# Recognition of a Crp/Fnr family regulator by a helical minibinder

The target, a Crp/Fnr family transcriptional regulator from Planococcaceae (possibly one domain of it): MTRRLQVSEKQTTQVGIENVASRIVAFLADYVVDENNHTFVDLPMTRKDLASYLGTTPETSSRKFSALEEQDLIRQHAKNRIEIMDLDELLFSVE

The starting minibinder, 89 residues long: DSPRQRLYNRLFRIFLRIRLAIVMDYLAAARKAKSLDELLAAIEAILADRLKEYDRILAENPQFAEDPNRQGRRFIRRLYEKAEEAFAQ

Modelled complex:
Amino acid sequence: MTRRLQVSEKQTTQVGIENVASRIVAFLADYVVDENNHTFVDLPMTRKDLASYLGTTPETSSRKFSALEEQDLIRQHAKNRIEIMDLDELLFSVE
Amino acid sequence: DSPRQRLYNRLFRIFLRIRLAIVMDYLAAARKAKSLDELLAAIEAILADRLKEYDRILAENPQFAEDPNRQGRRFIRRLYEKAEEAFAQ
Repeated sequence: MTRRLQVSEKQTTQVGIENVASRIVAFLADYVVDENNHTFVDLPMTRKDLASYLGTTPETSSRKFSALEEQDLIRQHAKNRIEIMDLDELLFSVE
Repeated sequence: DSPRQRLYNRLFRIFLRIRLAIVMDYLAAARKAKSLDELLAAIEAILADRLKEYDRILAENPQFAEDPNRQGRRFIRRLYEKAEEAFAQ
């Protein structure tokens, strides 16, 4: 029963992702759009639902996103829009 | 957005996932490597394998080959820099 969901999520998230930070980066990579040389993600869900999807708490998710922003890897905008400031360094941030 | 922009963004995301896969393969190799030479050899093998998919996608979508690829050289340079940093200490 859960195997069908795991296979789908495996294809979407299976790039050796073992922690919350890596899952955040993989999630953002799946939803990026390029708008006039700016890279954005419009979160398709609430922050609470995102945390659940990432397998963590809203508090932990919020701290991880804030840490990425403090490193200048992302910028968080209104309406759950996230700007990615350096794609390659964001990828390398997966520990 | 237009059908062209949607295709561009799909290709953009596919290329980004390939780069992420390369990073993950690199990290696994870096944990096991006993020397810089060993890690550099692993990087060459990773790139040879992963870039086949990249090259196939570019061949199938020649209208976007240059735009989605323009950050690829910087990424590869950064990857080798990471390897050298890992053994500089």

The site on the target comprised a helical stretch bearing Ala26, Ala29 and Asp30, a loop and strand running from Val32 to Asp34, and a C-terminal helix that presented Leu87, Leu91 and Phe92 beside the acidic Asp88 and Glu89. The binder's first helix lay across all three, and its third helix met mainly the C-terminal one.

All structures and binding effects described here were computed, and none was measured. Each round mutated the template, meaning the best design so far.

## Round 1

Arg17→Leu + Arg19→Lys + Gln71→Met was expected to reduce affinity sharply. Lys19 preserved the salt bridge to target Asp88, but Leu17 exchanged a salt bridge with target Asp30 for nonpolar contact with Ala26. Met71 lost the glutamine's faint contact with the target. The binder shifted, and its Asn9 and Arg13 lost their hydrogen bonds to the target backbone, which may explain the cost. The starting design remained the template.

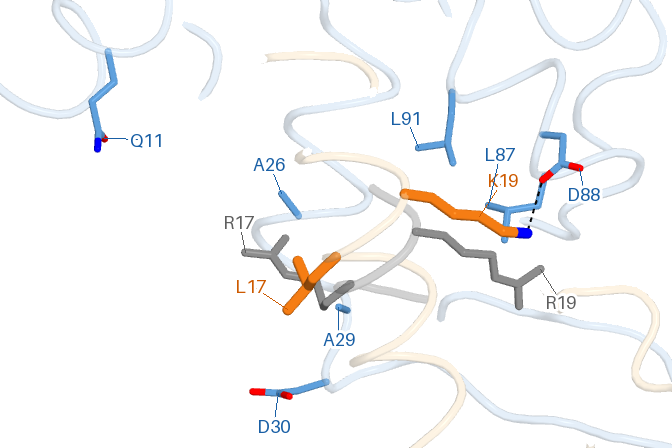
Arg17→Leu and Arg19→Lys near target Ala26, Asp30, Asp88 and Leu91, with old side chains gray, new ones orange and target residues blue. The close-ups each come from a single predicted structure, whose polar contacts are dashed; the text follows the consensus of the predictions, so the two can differ.

## Round 2

Arg19→Met + Met24→Arg + Leu27→Phe gave a better predicted binder. In the first helix, Met19 gave up the salt bridge to target Asp88 while staying against Leu91. Phe27 retained contact with target Glu95 and also reached Phe92. Arg24 only grazed the target, but binder Leu20 took over the contact with target Val94.

Fuller nonpolar coverage of the target's C-terminal helix plausibly outweighed the lost charge pairing, although no single mutation could be credited. All three entered the template.

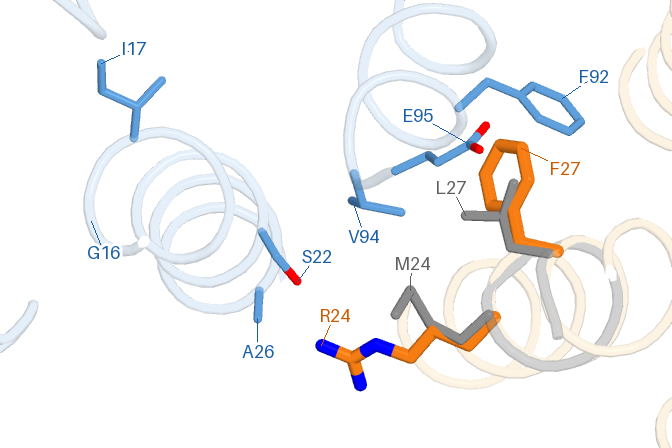
Leu27→Phe and Met24→Arg near target Ser22, Ala26, Phe92, Val94 and Glu95.

## Round 3

Val23→Ile + Asp67→Gly + Leu79→Phe made a much poorer predicted binder, which could not be placed reliably on the target. Binder Val23 and Leu79 had both touched target Phe92, so enlarging them together may have crowded it. Gly67 replaced a residue with no stable target contact, but could have loosened the third helix.

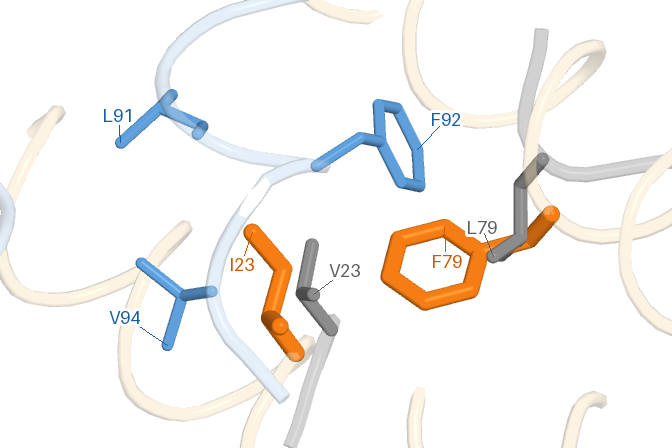
Val23→Ile and Leu79→Phe beside target Leu91, Phe92 and Val94.

## Round 4

Predicted affinity fell steeply with Gln5→Tyr + Arg74→Tyr + Lys82→Arg. Tyr5 kept the hydrogen bond to the backbone of target Asp34, and Arg82 reproduced the lysine's contacts with target Glu89 and Phe92. Tyr74 rested against target Asp88 but could not form a salt bridge. That left the acid without a positive partner, a possible cause, though the contacts hardly explained so large a decline.

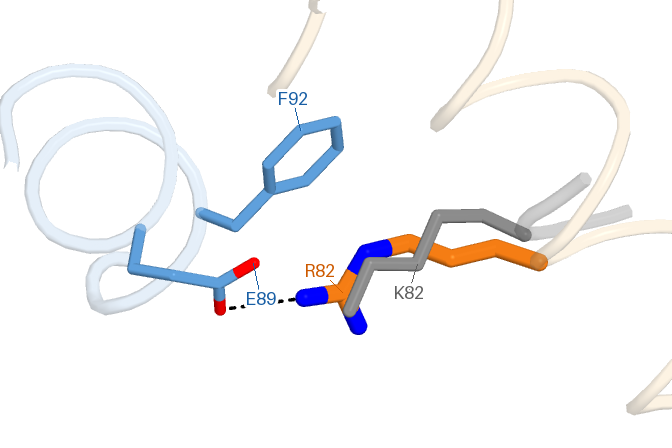
Lys82→Arg near target Glu89 and Phe92, with the old binder laid onto the new pose.

## Round 5

Asn9→Asp + Arg13→Tyr + Arg17→Lys was expected to reduce affinity greatly, and no dependable binding mode emerged. In the template, Asn9 and Arg13 had hydrogen-bonded to the backbone of target Asp34 and Val32, while Arg17 paired with Asp30. Adding an acid and removing an arginine probably suited this negatively charged surface badly.

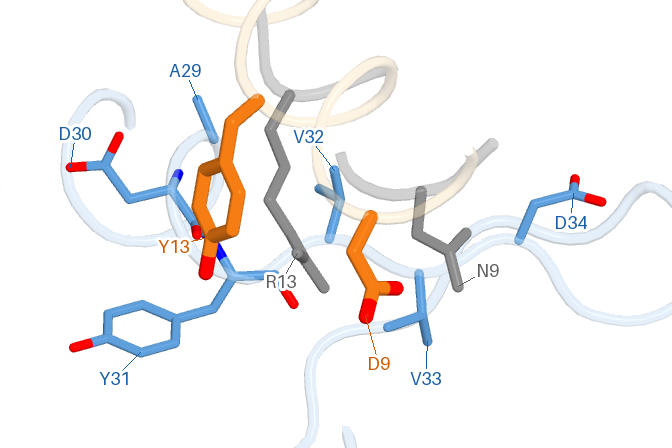
Arg13→Tyr and Asn9→Asp along target Asp30 to Asp34, with the variant laid onto the template's pose.

## Round 6

The variant carrying Leu16→Gln + Met19→Ile + Val23→Ala was a far poorer predicted binder, with an uncertain position on the target. Leu16 had covered target Ala29, Val32 and Leu87, a patch offering little to a polar amide. Branched Ile19 and short Ala23 may also have fitted target Leu91 less well.

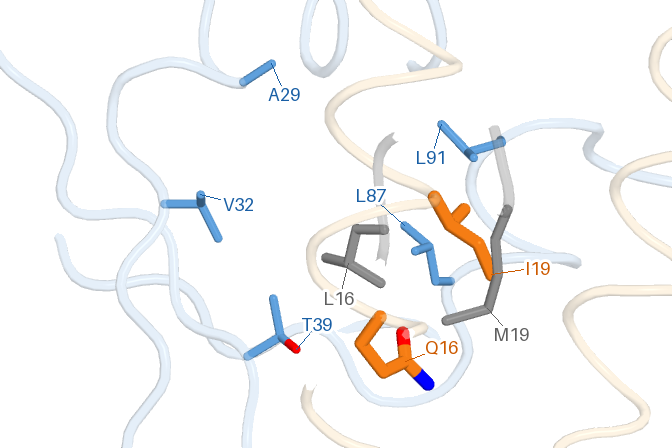
Leu16→Gln and Met19→Ile near target Ala29, Val32, Leu87 and Leu91.

## Round 7

Arg13→Phe + Arg24→Gln + Phe75→Met likewise brought a large expected reduction in affinity and left the complex ill-defined. Phe13 had no side-chain donor to replace the arginine's hydrogen bond to target Val32. Met75 removed a ring that had spanned target Asp88, Leu91 and Phe92. Either seemed a likelier cause than the loss of the peripheral Arg24.

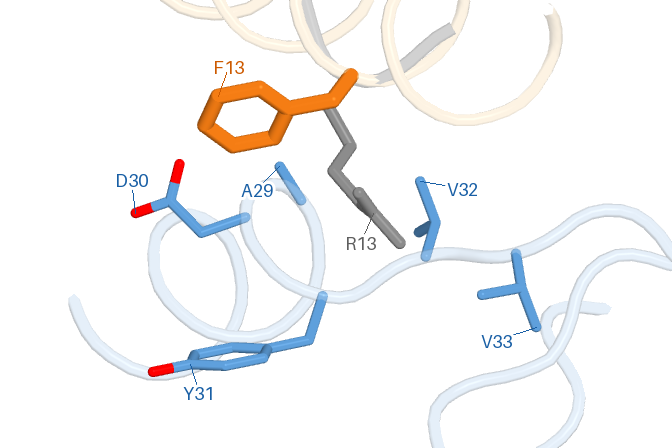
Arg13→Phe near target Asp30, Tyr31 and Val32, with the variant laid onto the template's pose.

## Round 8

Met19→Lys + Leu20→Phe + Arg74→Lys yielded a poorer predicted binder. Lys19 formed a salt bridge with target Asp88, while Lys74 lost its own and disengaged. Phe20 reached target Val25 but left Val94, and binder Phe75 lost touch with target Leu91. Pairing Asp88 from a different position was apparently insufficient to offset these changes.

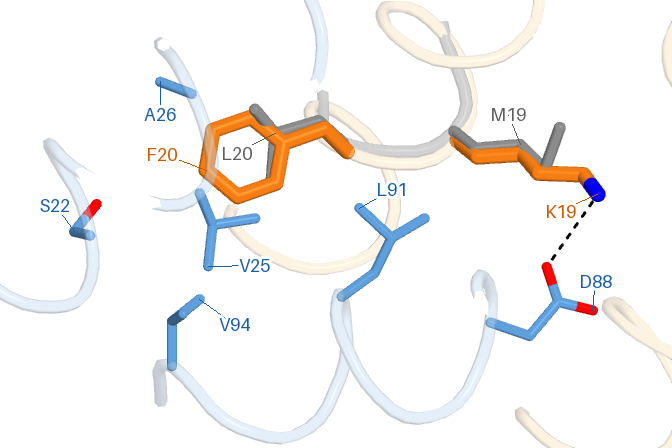
Leu20→Phe and Met19→Lys near target Val25, Ala26, Asp88, Leu91 and Val94.

## Round 9

With Arg24→Lys + Phe27→Leu + Phe75→Tyr, expected affinity dropped markedly. Tyr75 gained a hydrogen bond to target Asp88, and Lys24 stayed peripheral, but neither Tyr75 nor Leu27 touched target Phe92. Binder Met19 and Val23 also came away from target Leu91, and binder Lys82 lost its salt bridge to target Glu89. New polar contacts seemed a poor exchange for the hydrophobic packing.

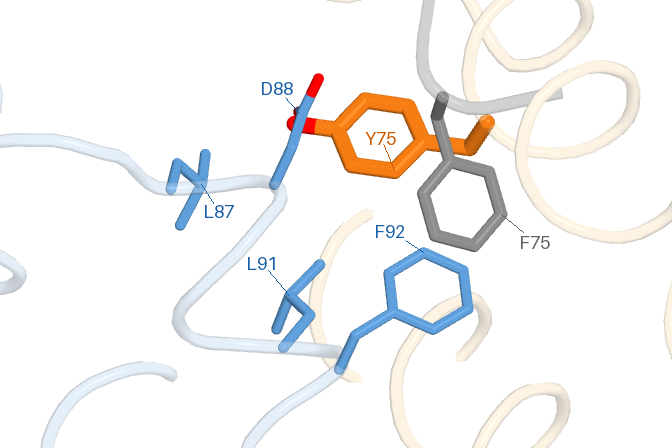
Phe75→Tyr beside target Leu87, Asp88, Leu91 and Phe92.

## Round 10

Asn9→Leu + Arg13→Tyr + Leu20→Phe produced a much poorer predicted binder, for which no trustworthy complex was obtained. Both Asn9 and Arg13 had bonded to the target backbone, and their removal may have cost the first helix its alignment. Phe20 had still allowed a defined complex in round 8, which cast more suspicion on the other two mutations.

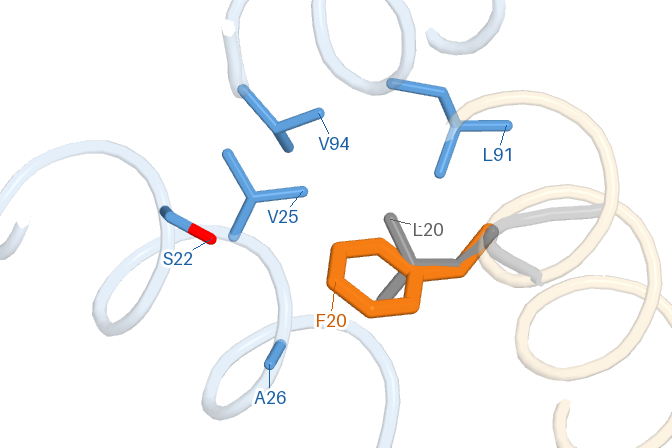
Leu20→Phe near target Val25, Ala26, Leu91 and Val94, with the variant laid onto the template's pose.

## Round 11

A severe reduction in affinity was expected from Gln5→Met + Phe27→Tyr + Lys82→Tyr, and the binding mode was unresolved. Met5 could not replace the hydrogen bond to target Asp34, nor Tyr82 the salt bridge to target Glu89. Tyr27 added a hydroxyl beside target Phe92. Polar anchors at both ends of the interface were thus removed, perhaps too much at once.

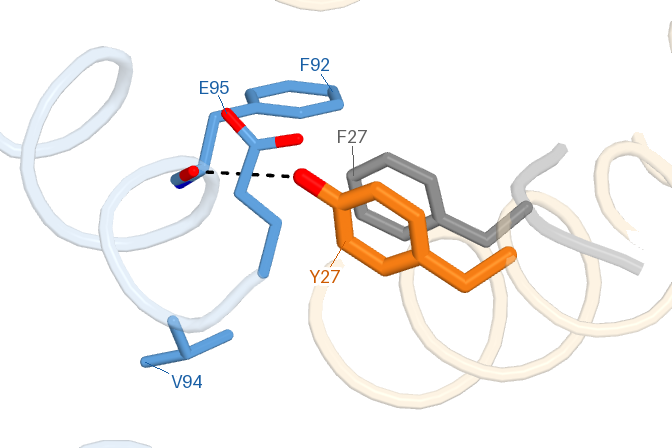
Phe27→Tyr near target Phe92, Val94 and Glu95.

## Round 12

Arg17→Asp + Arg24→Gln + Gln71→Phe was a far poorer predicted binder. None of the new side chains held a lasting target contact. Asp17 put a negative charge where arginine had paired with target Asp30, and repulsion may have driven the accompanying shift of the binder. Its Arg13 took over that salt bridge, while its Gln5 and Asn9 lost their bonds to the backbone of target Asp34.

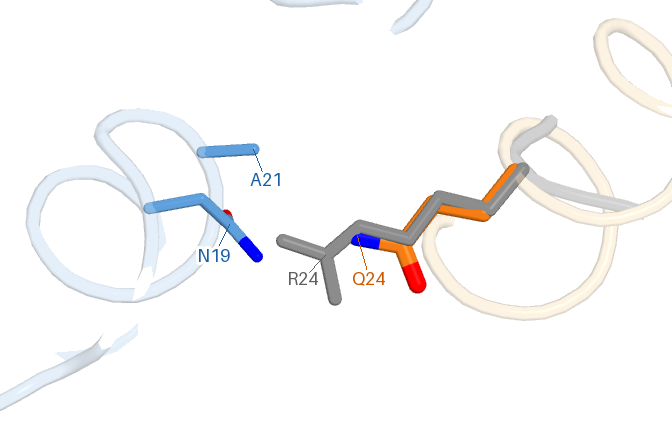
Arg24→Gln with target Asn19 and Ala21, the old binder laid onto the new pose.

## Round 13

Phe15→Leu + Met19→Phe + Leu20→Tyr was expected to reduce affinity substantially. Binder position 15 stayed out of the interface. Phe19 only brushed target Leu91, while Tyr20 hydrogen-bonded to the backbone of target Ser22 and, like Phe20 earlier, exchanged target Val94 for Val25. Rigid rings probably fitted here less well than methionine and leucine.

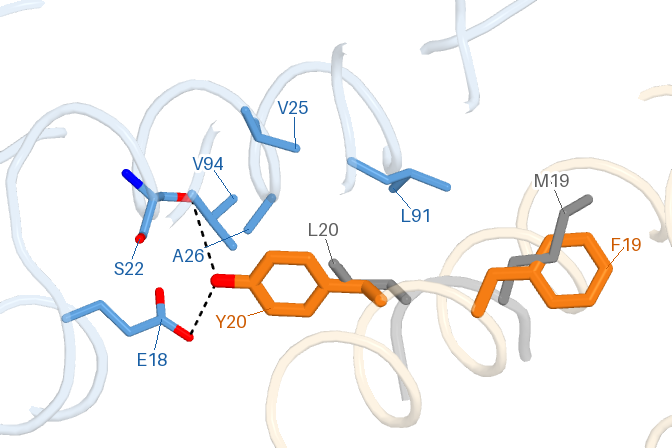
Leu20→Tyr and Met19→Phe near target Ser22, Val25, Ala26 and Leu91.

## Round 14

Phe12→Asn + Phe27→Tyr + Leu79→Val resulted in a poorer predicted binder. Phe12 had lain against target Val32, Thr39 and Leu87, whereas the smaller, polar Asn12 merely skimmed Val32 and Asp34. Val79 kept contact with target Phe92, and Tyr27 added a hydrogen bond to that residue's backbone. The vacated space at position 12 was the most apparent liability.

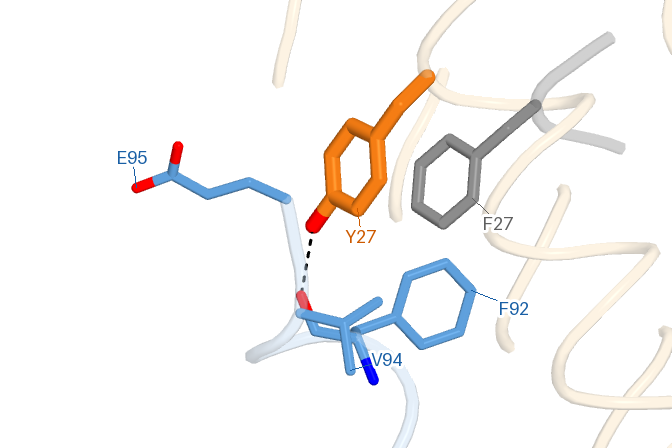
Phe27→Tyr beside target Phe92, Val94 and Glu95.

## Round 15

Expected affinity was far lower after Leu16→Arg + Val23→Pro + Arg78→Tyr, and the binder had no credible placement. Arg16 brought a charge to the nonpolar patch around target Val32 and Leu87. Pro23 was liable to distort the first helix, and Tyr78 could not maintain the salt bridge to target Glu89. Any of these might have been responsible.

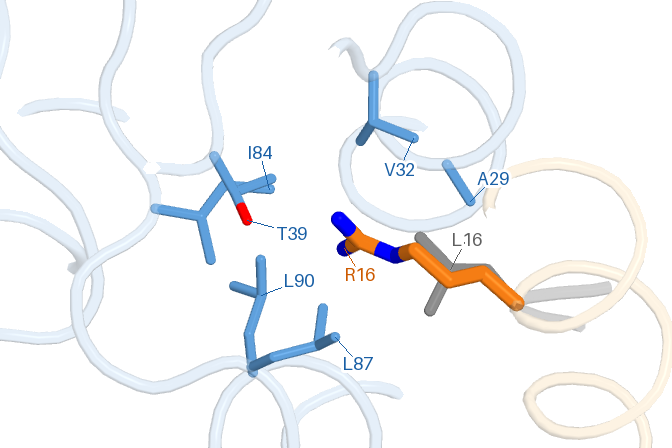
Leu16→Arg near target Ala29, Val32 and Leu87, with the variant laid onto the template's pose.

## Round 16

Phe12→Asn + Phe27→Tyr + Arg74→Tyr was expected to reduce affinity. Asn12 again made only glancing contact, and Tyr27 bonded to the backbone of target Phe92 without packing against it. The salt bridges from binder positions 74 and 82 disappeared. The similar outcome in round 14 pointed toward the shared mutations at 12 and 27, without separating them.

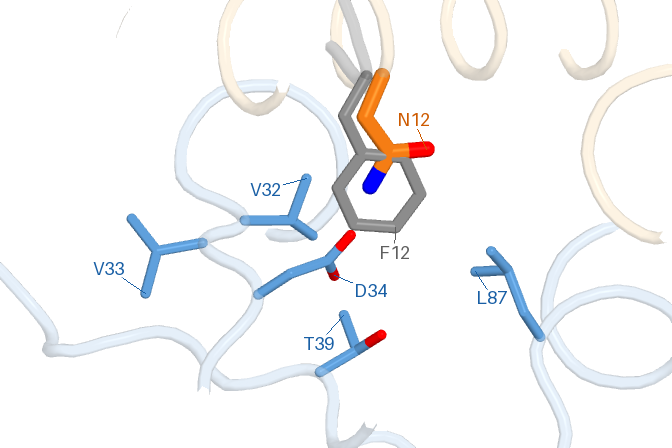
Phe12→Asn near target Val32, Asp34, Thr39 and Leu87.

## Round 17

Tyr8→His + Leu16→Val + Leu79→Val was expected to enhance affinity. His8 formed a hydrogen bond to target Asp34, which Tyr8 had only touched in the template. Val16 still covered target Ala29, Val32 and Leu87, and Val79 still met target Phe92.

Binder Phe12 extended its contacts to target Val33 and Asp34, and binder Arg13 reached target Tyr31, although some packing on the target's C-terminal helix was lost. Smaller side chains may have let the first helix settle closer to the strand. The three mutations, whose shares were unresolved, were carried into the template together.

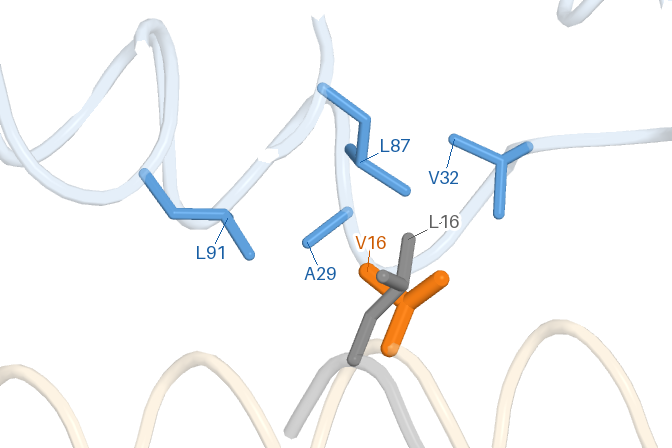
Leu16→Val against target Ala29, Val32, Leu87 and Leu91.

## Round 18

Phe12→Leu + Tyr54→Pro + Asp67→Ser gave a much poorer predicted binder with no reliable docking arrangement. Leu12 may have been too small to span target Val32 to Asp34, Thr39 and Leu87 as the ring had. However, Pro54, away from the interface, could have disrupted the second helix. Asp67 had only grazed target Asn37.

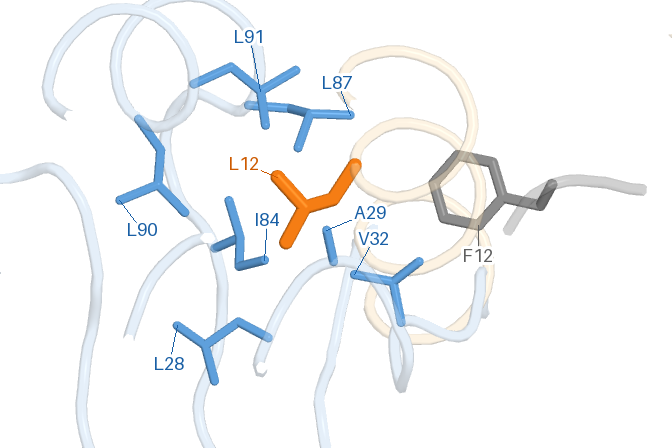
Phe12→Leu near target Ala29, Val32 and Leu87, with the variant laid onto the template's pose.

## What the predictions favor

The best design came from round 17. It carried Tyr8→His + Leu16→Val + Arg19→Met + Met24→Arg + Leu27→Phe + Leu79→Val and was a better predicted binder than the start, with a confidently modelled interface.

Its sequence: DSPRQRLHNRLFRIFVRIMLAIVRDYFAAARKAKSLDELLAAIEAILADRLKEYDRILAENPQFAEDPNRQGRRFIRRVYEKAEEAFAQ

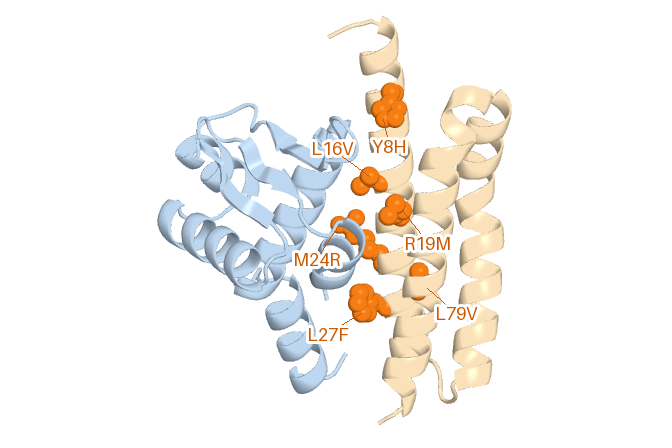
The final complex, with the target pale blue, the binder pale orange and side chains that differ from the start as orange spheres.

Because mutations always came in groups, preferences at single positions remain inferences. The predictions favored a nonpolar center on the binder: Phe12 and a valine or leucine at 16 against target Val32 and Leu87; Met19, Leu20 and Val23 around target Leu91; and Phe27, Phe75 and a valine or leucine at 79 around target Phe92.

At the edges, they favored hydrogen-bond donors at binder positions 5, 8, 9 and 13, facing target Val32 to Asp34. They also favored positive side chains at 74, 78 and 82, opposite target Asp88 and Glu89.

The modelled results argued against polar residues at binder positions 12 and 16, aromatic rings at 13, 19 and 20, acids at 9 and 17, and prolines within the helices. Above all, they discouraged trading well-fitted nonpolar contact for an extra hydrogen bond or salt bridge.